# Interface variants of a minibinder against a HicB-like antitoxin

The target is the HicB-like antitoxin of toxin-antitoxin system domain-containing protein.

Target sequence: MEKYTVVVEKGENGYYIAYVPSIPGCHTQAKTIRQLMERIREAIELCLECGMKPEQKTSFVGVRTVALDGHGTASPA

Starting binder sequence: SPMEIILKFIAYNFPNDPNYDPEGSPEENLAFLKRVRDAQDPRSRRGRDLKRIYGFLIKYLEKAIAEAQ

The two are predicted to dock like this:
Amino acid sequence: MEKYTVVVEKGENGYYIAYVPSIPGCHTQAKTIRQLMERIREAIELCLECGMKPEQKTSFVGVRTVALDGHGTASPA
Amino acid sequence: SPMEIILKFIAYNFPNDPNYDPEGSPEENLAFLKRVRDAQDPRSRRGRDLKRIYGFLIKYLEKAIAEAQ
Repeated sequence: MEKYTVVVEKGENGYYIAYVPSIPGCHTQAKTIRQLMERIREAIELCLECGMKPEQKTSFVGVRTVALDGHGTASPA
Repeated sequence: SPMEIILKFIAYNFPNDPNYDPEGSPEENLAFLKRVRDAQDPRSRRGRDLKRIYGFLIKYLEKAIAEAQ
């Protein structure tokens, strides 16, 4: 069974937006999380059927934040 | 079906685009998707990713239209 990480964000106008890091550009939107999850599943299947190949599978580890201060140097991404 | 899934994808992601016709034929939706692909900015990572995905979807929809004839 293939599993894909889905990132969910809330956009303007109350839409939730989903995208799939391992399939760059694969995305959808919906007004509810329930619809969103169904639609992103359909979008993933569509991308794969269209011949897109996911990037090497990754495992979700977590979310980290990186602060940039005013020293003129950037923190690593 | 593959055609229905592609047409739903377009409807979900462009409900308010003035150039999208929700009553459009598969051929009209194909033309719309080509215009959207060509509008993506190739200088940005997001634009390049979207051009690539829309390119795959365009080819798949073209095949589905041809097979329906």

All structures and outcomes described here are computational predictions, and none has been measured in the laboratory.

## Design 1

Changing leucine 57 to glutamine and tyrosine 60 to tryptophan in the starting binder lowers predicted affinity sharply. In the parent sequence, these helix 3 residues both rest on target Leu46, and Tyr60 also meets target Glu49 and Cys50. The variant cannot be placed reliably on the target. A polar amide beside a leucine or an oversized ring could be responsible, and neither edit is kept.

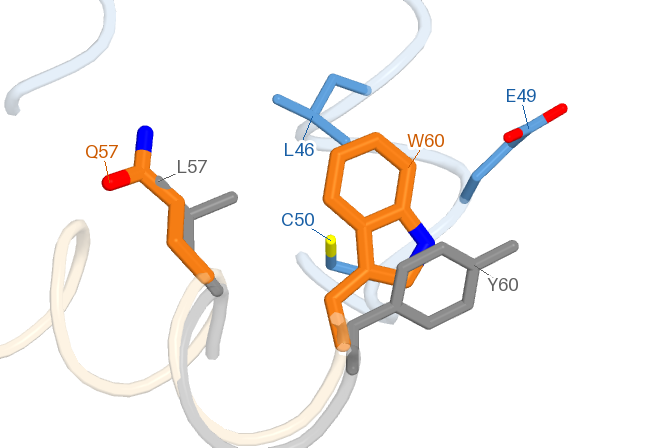
Leucine 57 to glutamine and tyrosine 60 to tryptophan, overlaid on the parent pose near target Leu46, Glu49 and Cys50, with old side chains gray, new ones orange and target residues blue. Here and below, any dashes link polar atoms that lie close in one sampled model; the text counts only contacts that most of the models share.

## Design 2

The single edit tyrosine 54 to methionine ranks far lower than the parent sequence, which is retained. Tyr54, on binder helix 3, lies against target His27, whereas the methionine variant has no dependable bound structure. A flexible thioether is apparently a poor substitute for a phenol ring beside this histidine.

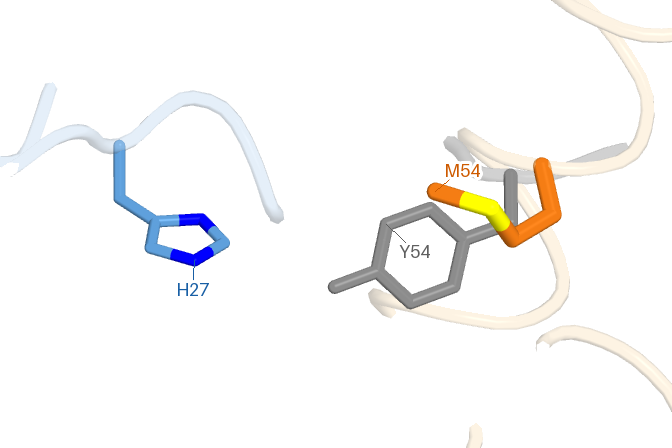
Tyrosine 54 to methionine, beside target His27.

## Design 3

Together, phenylalanine 9 to tyrosine and aspartate 49 to lysine are expected to hurt greatly. Binder Phe9, on helix 1, sits among target His27, Ala43 and Leu46, while binder Asp49, on helix 3, touches target Pro24. The variant's contacts are too uncertain to interpret. A hydroxyl may be costly in a largely nonpolar site, though the charge reversal could also contribute. Both edits are dropped.

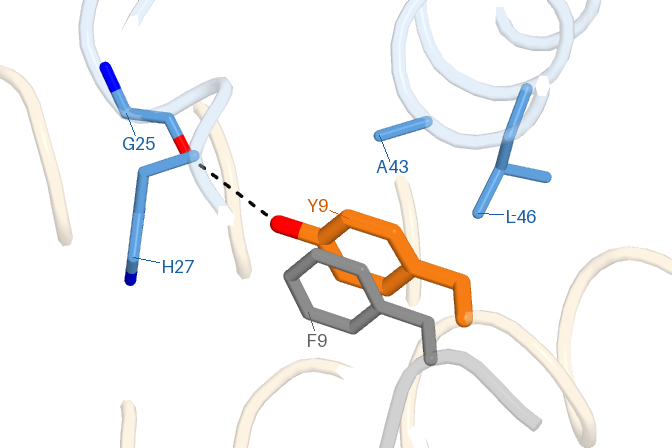
Phenylalanine 9 to tyrosine, with target Gly25, His27, Ala43 and Leu46.

## Design 4

Changing lysine 8 to arginine is predicted to boost binding. The lysine, on helix 1, has no stable partner, but the arginine forms a salt bridge with target Glu42, and binder Ile5 also settles against that glutamate. The longer reach of arginine and its broad guanidinium group plausibly make the pairing easier. This design becomes the parent sequence.

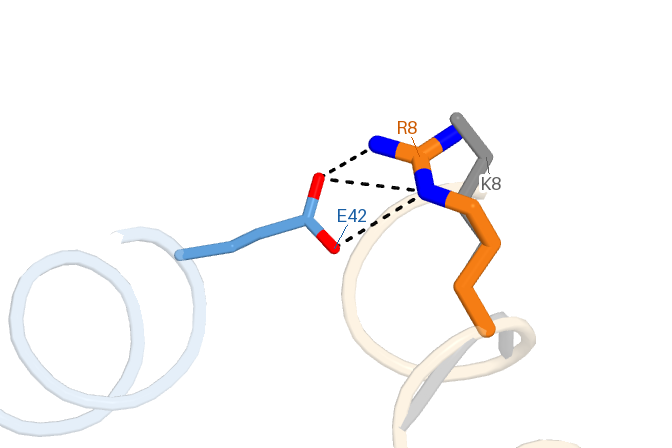
Lysine 8 to arginine, beside target Glu42.

## Design 5

With isoleucine 5 to arginine and tyrosine 60 to arginine, predicted affinity is higher. On helix 1, position 5 trades packing against target Glu42 and Leu46 for a salt bridge with target Glu49. On helix 3, Arg60 still rests on target Cys50 but gives up the tyrosine's packing and hydrogen bond at Glu49. Binder Phe9 also loses contact with target Ala43. Added positive charge probably suits this acidic target helix, although neither edit can be credited alone. Both are carried forward.

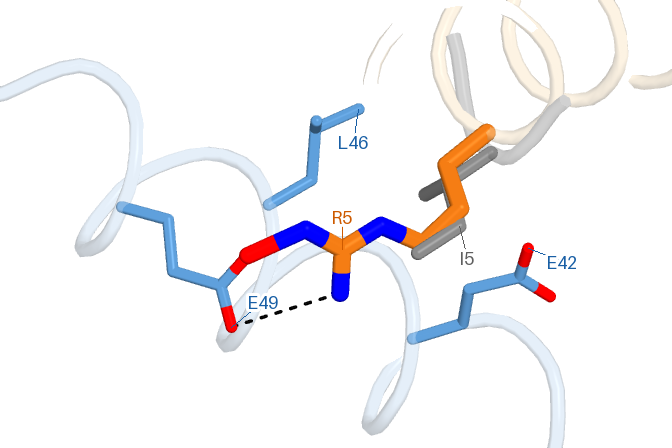
Isoleucine 5 to arginine, with target Glu42, Leu46 and Glu49.

## Design 6

Combining tyrosine 12 to glutamate with isoleucine 53 to serine is computed to be strongly unfavorable. On helix 1, Glu12 gains a salt bridge with target Arg39, but the backbone hydrogen bond to target Gln29 disappears. On helix 3, Ile53 covers target Gly25, Cys26 and Cys47; the serine instead touches target Met52 and hydrogen bonds to the backbone of target Pro24.

Binder Phe9 and Tyr54 both lose their packing against target His27, and binder Leu57 leaves target Leu46. New contacts from binder Phe9 and Asn13 seem not to compensate, and the parent sequence stands.

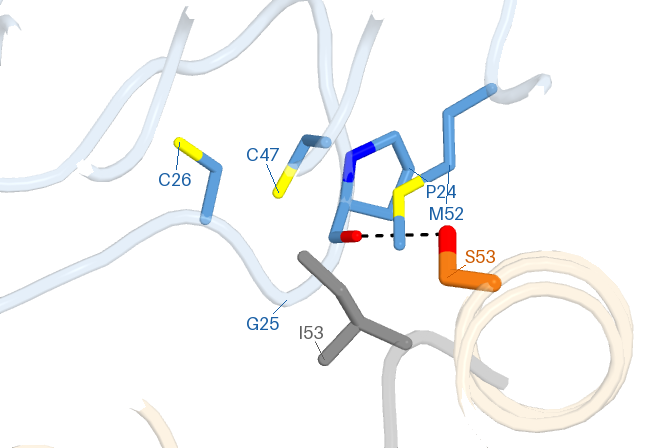
Isoleucine 53 to serine, with target Pro24, Gly25, Cys26, Cys47 and Met52.

## Design 7

A design carrying asparagine 13 to serine and leucine 57 to valine ranks much lower and is set aside. Asn13, on helix 1, only grazes target His27, Thr28 and Gln29. Ser13 makes a backbone hydrogen bond to Gln29, while binder Tyr12 loses its own. The shorter Val57 no longer reaches target Leu46 and merely brushes target Cys50. Despite some gains elsewhere, binder Ile6 and Phe9 also come away from target Leu46 and His27, respectively. Thinner coverage of these two residues may explain the decline.

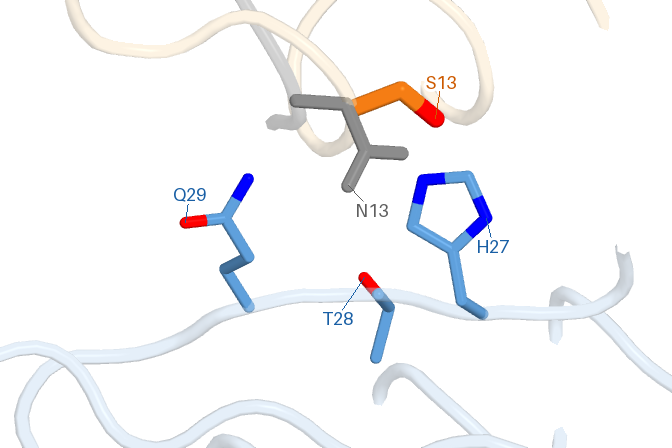
Asparagine 13 to serine, with target His27, Thr28 and Gln29.

## Design 8

On its own, phenylalanine 9 to leucine is predicted to diminish binding severely. The parent's ring lies against target His27, and no convincing complex emerges with leucine. Since leucine is also nonpolar, the size and flat shape of the ring probably matter. Phe9 stays.

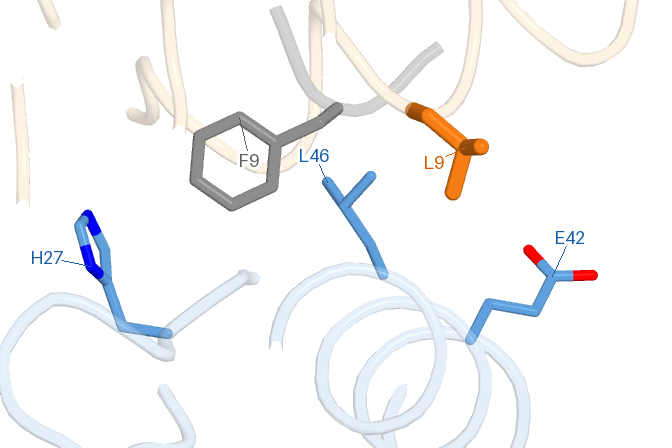
Phenylalanine 9 to leucine, with target His27, Glu42 and Leu46.

## Design 9

Predicted affinity is far lower after changing tyrosine 54 to phenylalanine. The tyrosine contacts target His27, and removing just its hydroxyl leaves the binder's placement uncertain. This suggests a polar role, such as hydrogen bonding to the histidine, which neither phenylalanine nor methionine would fill well. Tyr54 is retained.

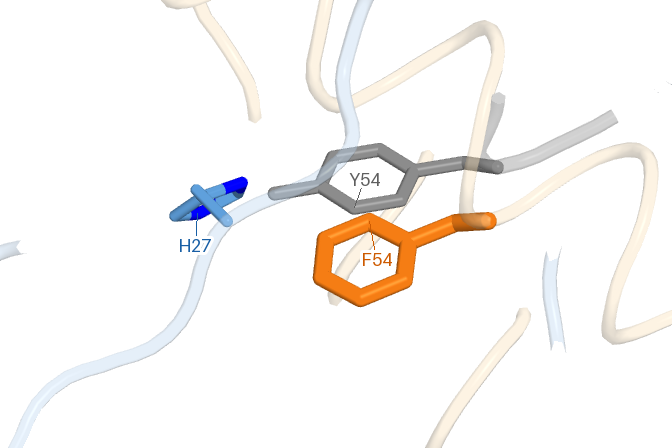
Tyrosine 54 to phenylalanine, beside target His27.

## Design 10

The pair proline 2 to leucine and isoleucine 53 to alanine is computed to be favorable. At the start of helix 1, Leu2 lightly touches target Leu46, Glu49 and Cys50, where proline makes no lasting contact. Ala53 stays against target Gly25 and exchanges target Cys26 and Cys47 for Met52. Binder Asn13 now packs and hydrogen bonds with target His27, and binder Leu57 reaches target Cys50, although binder Tyr54 no longer packs against His27.

A small nonpolar residue at position 53 may let the helices seat more comfortably, but its effect is not separated from that of Leu2. Both edits enter the parent sequence.

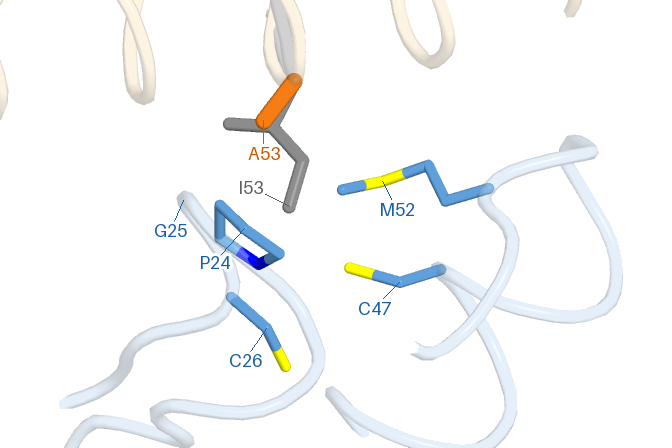
Isoleucine 53 to alanine, with target Pro24, Gly25, Cys26, Cys47 and Met52.

## Design 11

Changing proline 15 to isoleucine leaves predicted affinity essentially unchanged. In this binder loop, either residue only skims target Tyr15 and Gln29, consistent with a peripheral role. Binder Phe9 regains contact with target Ala43 without evident benefit, and the edit is not adopted.

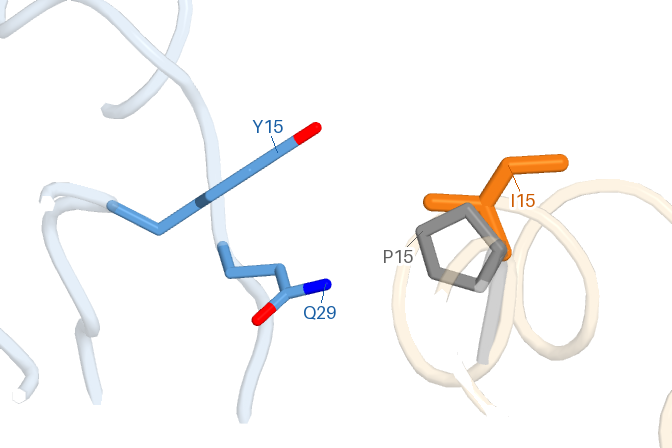
Proline 15 to isoleucine, with target Tyr15 and Gln29.

## Design 12

The edits asparagine 16 to valine and aspartate 49 to glycine are together expected to hurt. Loop position 16 loses a faint contact with target Tyr15, and Gly49 no longer touches target Pro24. Neighboring binder Leu50 also leaves target Gly25, though other residues gain contacts with target Tyr15 and His27. Glycine lacks a side chain and favors helices poorly, so it may loosen this part of helix 3. The parent sequence is unchanged.

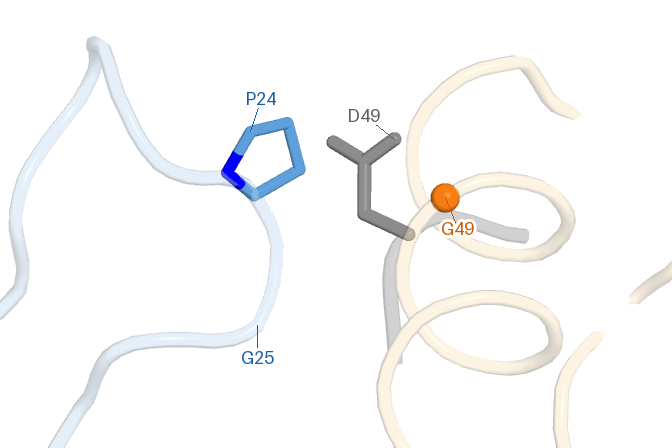
Aspartate 49 to glycine, with target Pro24 and Gly25.

## Design 13

With aspartate 49 to methionine and tyrosine 54 to asparagine, the design ranks far lower and is discarded. Met49 preserves the contact with target Pro24. However, the parent's Tyr54 hydrogen bonds to target His27, and the shorter Asn54 finds no consistent partner. Binder Leu50 and Ala53 also lose target Gly25. Given Designs 2 and 9, removing the tyrosine is the likelier cause.

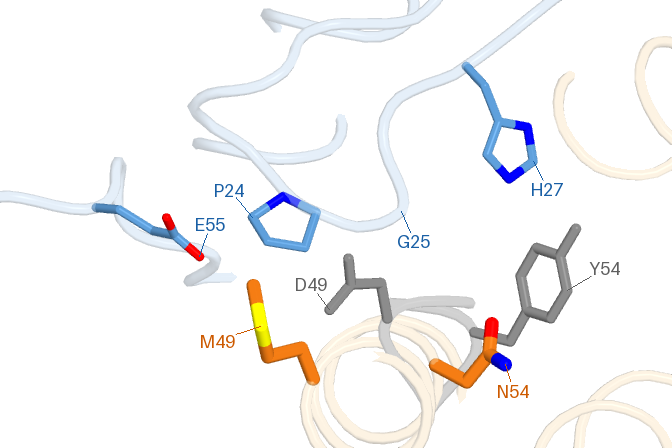
Aspartate 49 to methionine and tyrosine 54 to asparagine, with target Pro24, Gly25, His27 and Glu55.

## Design 14

Pairing phenylalanine 9 to glutamate with alanine 53 to serine is predicted to diminish binding greatly. Glu9 touches target Ala43 and Leu46 but lacks the ring's contact with target His27. Ser53 adds a hydrogen bond to the backbone of target Gly25 and loses target Met52. The hydrogen bonds from binder Tyr12 and Tyr54 also vanish. A carboxylate in nonpolar surroundings is probably costly, and the serine may add to the penalty. Neither edit is kept.

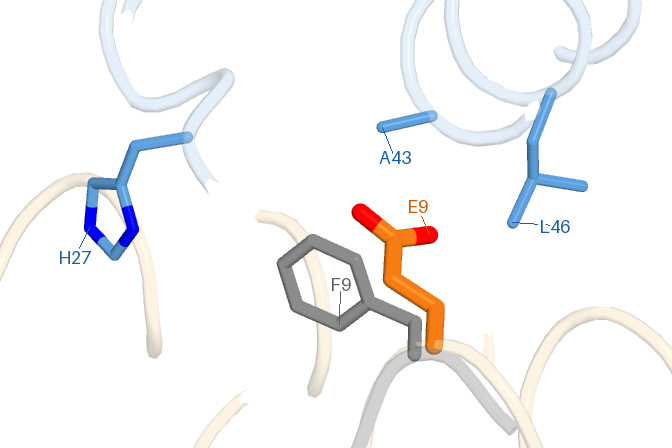
Phenylalanine 9 to glutamate, with target His27, Ala43 and Leu46.

## Design 15

The combination of arginine 8 to leucine and aspartate 49 to alanine is computed to be roughly neutral. Leu8 gives up the salt bridge with target Glu42, while Ala49 touches target Pro24 as the aspartate does. The contacts do not explain why the loss is tolerated: the bridge may be dispensable in this background, or alanine may offset it. The parent sequence keeps Arg8 and Asp49.

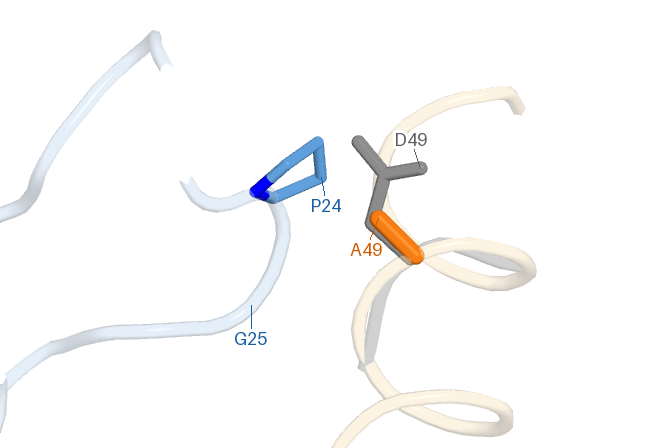
Aspartate 49 to alanine, with target Pro24 and Gly25.

## Design 16

Predicted affinity is lower with tyrosine 12 to lysine and asparagine 13 to arginine. Lys12 still lies against target Arg39, now bringing like charges together, and it pairs with target Glu42 while binder Arg8 loses that bridge. Arg13 preserves the contacts with target His27 and takes over the backbone hydrogen bond to target Gln29 from position 12. Repulsion from Arg39 may outweigh the contacts gained elsewhere, and the edits are not carried forward.

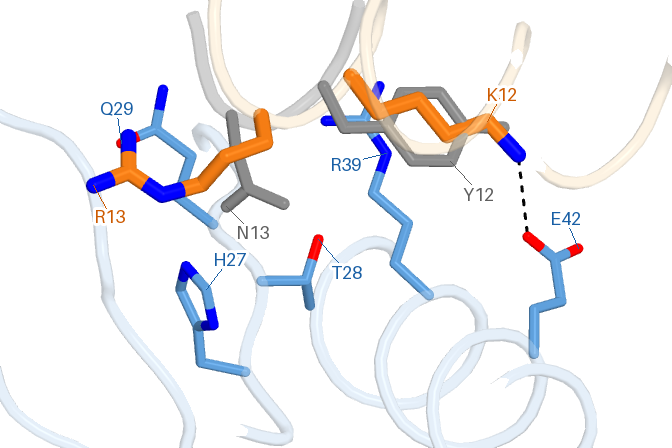
Tyrosine 12 to lysine and asparagine 13 to arginine, with target His27, Thr28, Gln29, Arg39 and Glu42.

## Design 17

The edit leucine 2 to tyrosine ranks about level with the parent sequence. Where leucine only brushes target Leu46, Glu49 and Cys50, tyrosine packs against them and hydrogen bonds to Glu49. Binder Arg5 gains contact with target Leu46, but binder Phe9 loses it, and binder Arg60 loses a hydrogen bond to the backbone of target Glu49. These changes may cancel, and Leu2 remains.

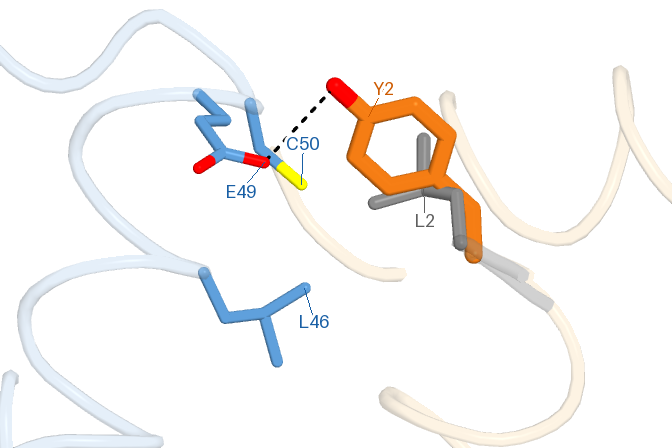
Leucine 2 to tyrosine, with target Leu46, Glu49 and Cys50.

## Final design and interface preferences

Design 10 is the best overall and ranks far higher than the starting binder. It carries proline 2 to leucine, isoleucine 5 to arginine, lysine 8 to arginine, isoleucine 53 to alanine and tyrosine 60 to arginine, and its interface is predicted with confidence.

Final binder sequence: SLMERILRFIAYNFPNDPNYDPEGSPEENLAFLKRVRDAQDPRSRRGRDLKRAYGFLIKRLEKAIAEAQ

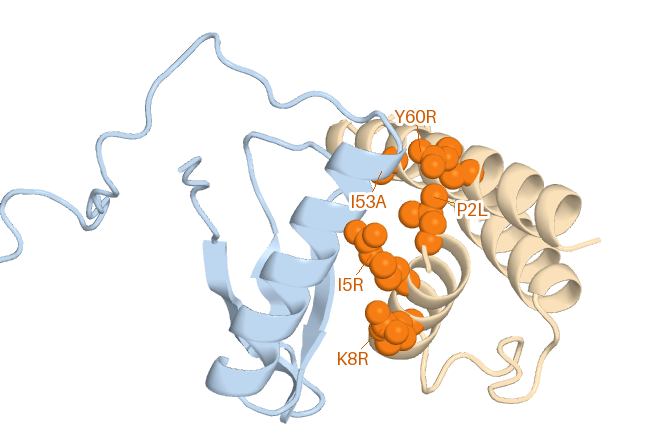
The final complex, with the target pale blue, the binder pale orange and side chains that differ from the start as orange spheres.

The predictions most clearly favor phenylalanine at binder position 9, against target His27 and Leu46, and tyrosine at position 54, hydrogen bonded to His27. Even conservative single edits at either site are strongly unfavorable. Around them, nonpolar binder Ile6 and Leu57 cover target Leu46, and binder Phe56 lies over target Cys50, Gly51 and Met52. Binder Tyr12 and Asn13 engage the target strand at Gln29 and His27.

Along the acidic target helix, the favored design places arginines at binder positions 5, 8 and 60, facing target Glu42 and Glu49, although Arg8 appears replaceable. Small, nonpolar alanine suits binder position 53 beside target Gly25, while positions 2 and 15 tolerate the alternatives tried.

On the less direct evidence of paired edits, the predictions argue against charged residues at binder positions 9 and 12, glycine at 49, serine at 53, and a shorter or polar side chain at 57. New hydrogen bonds and salt bridges do not appear to repay disruption of the contacts around target His27 and Leu46.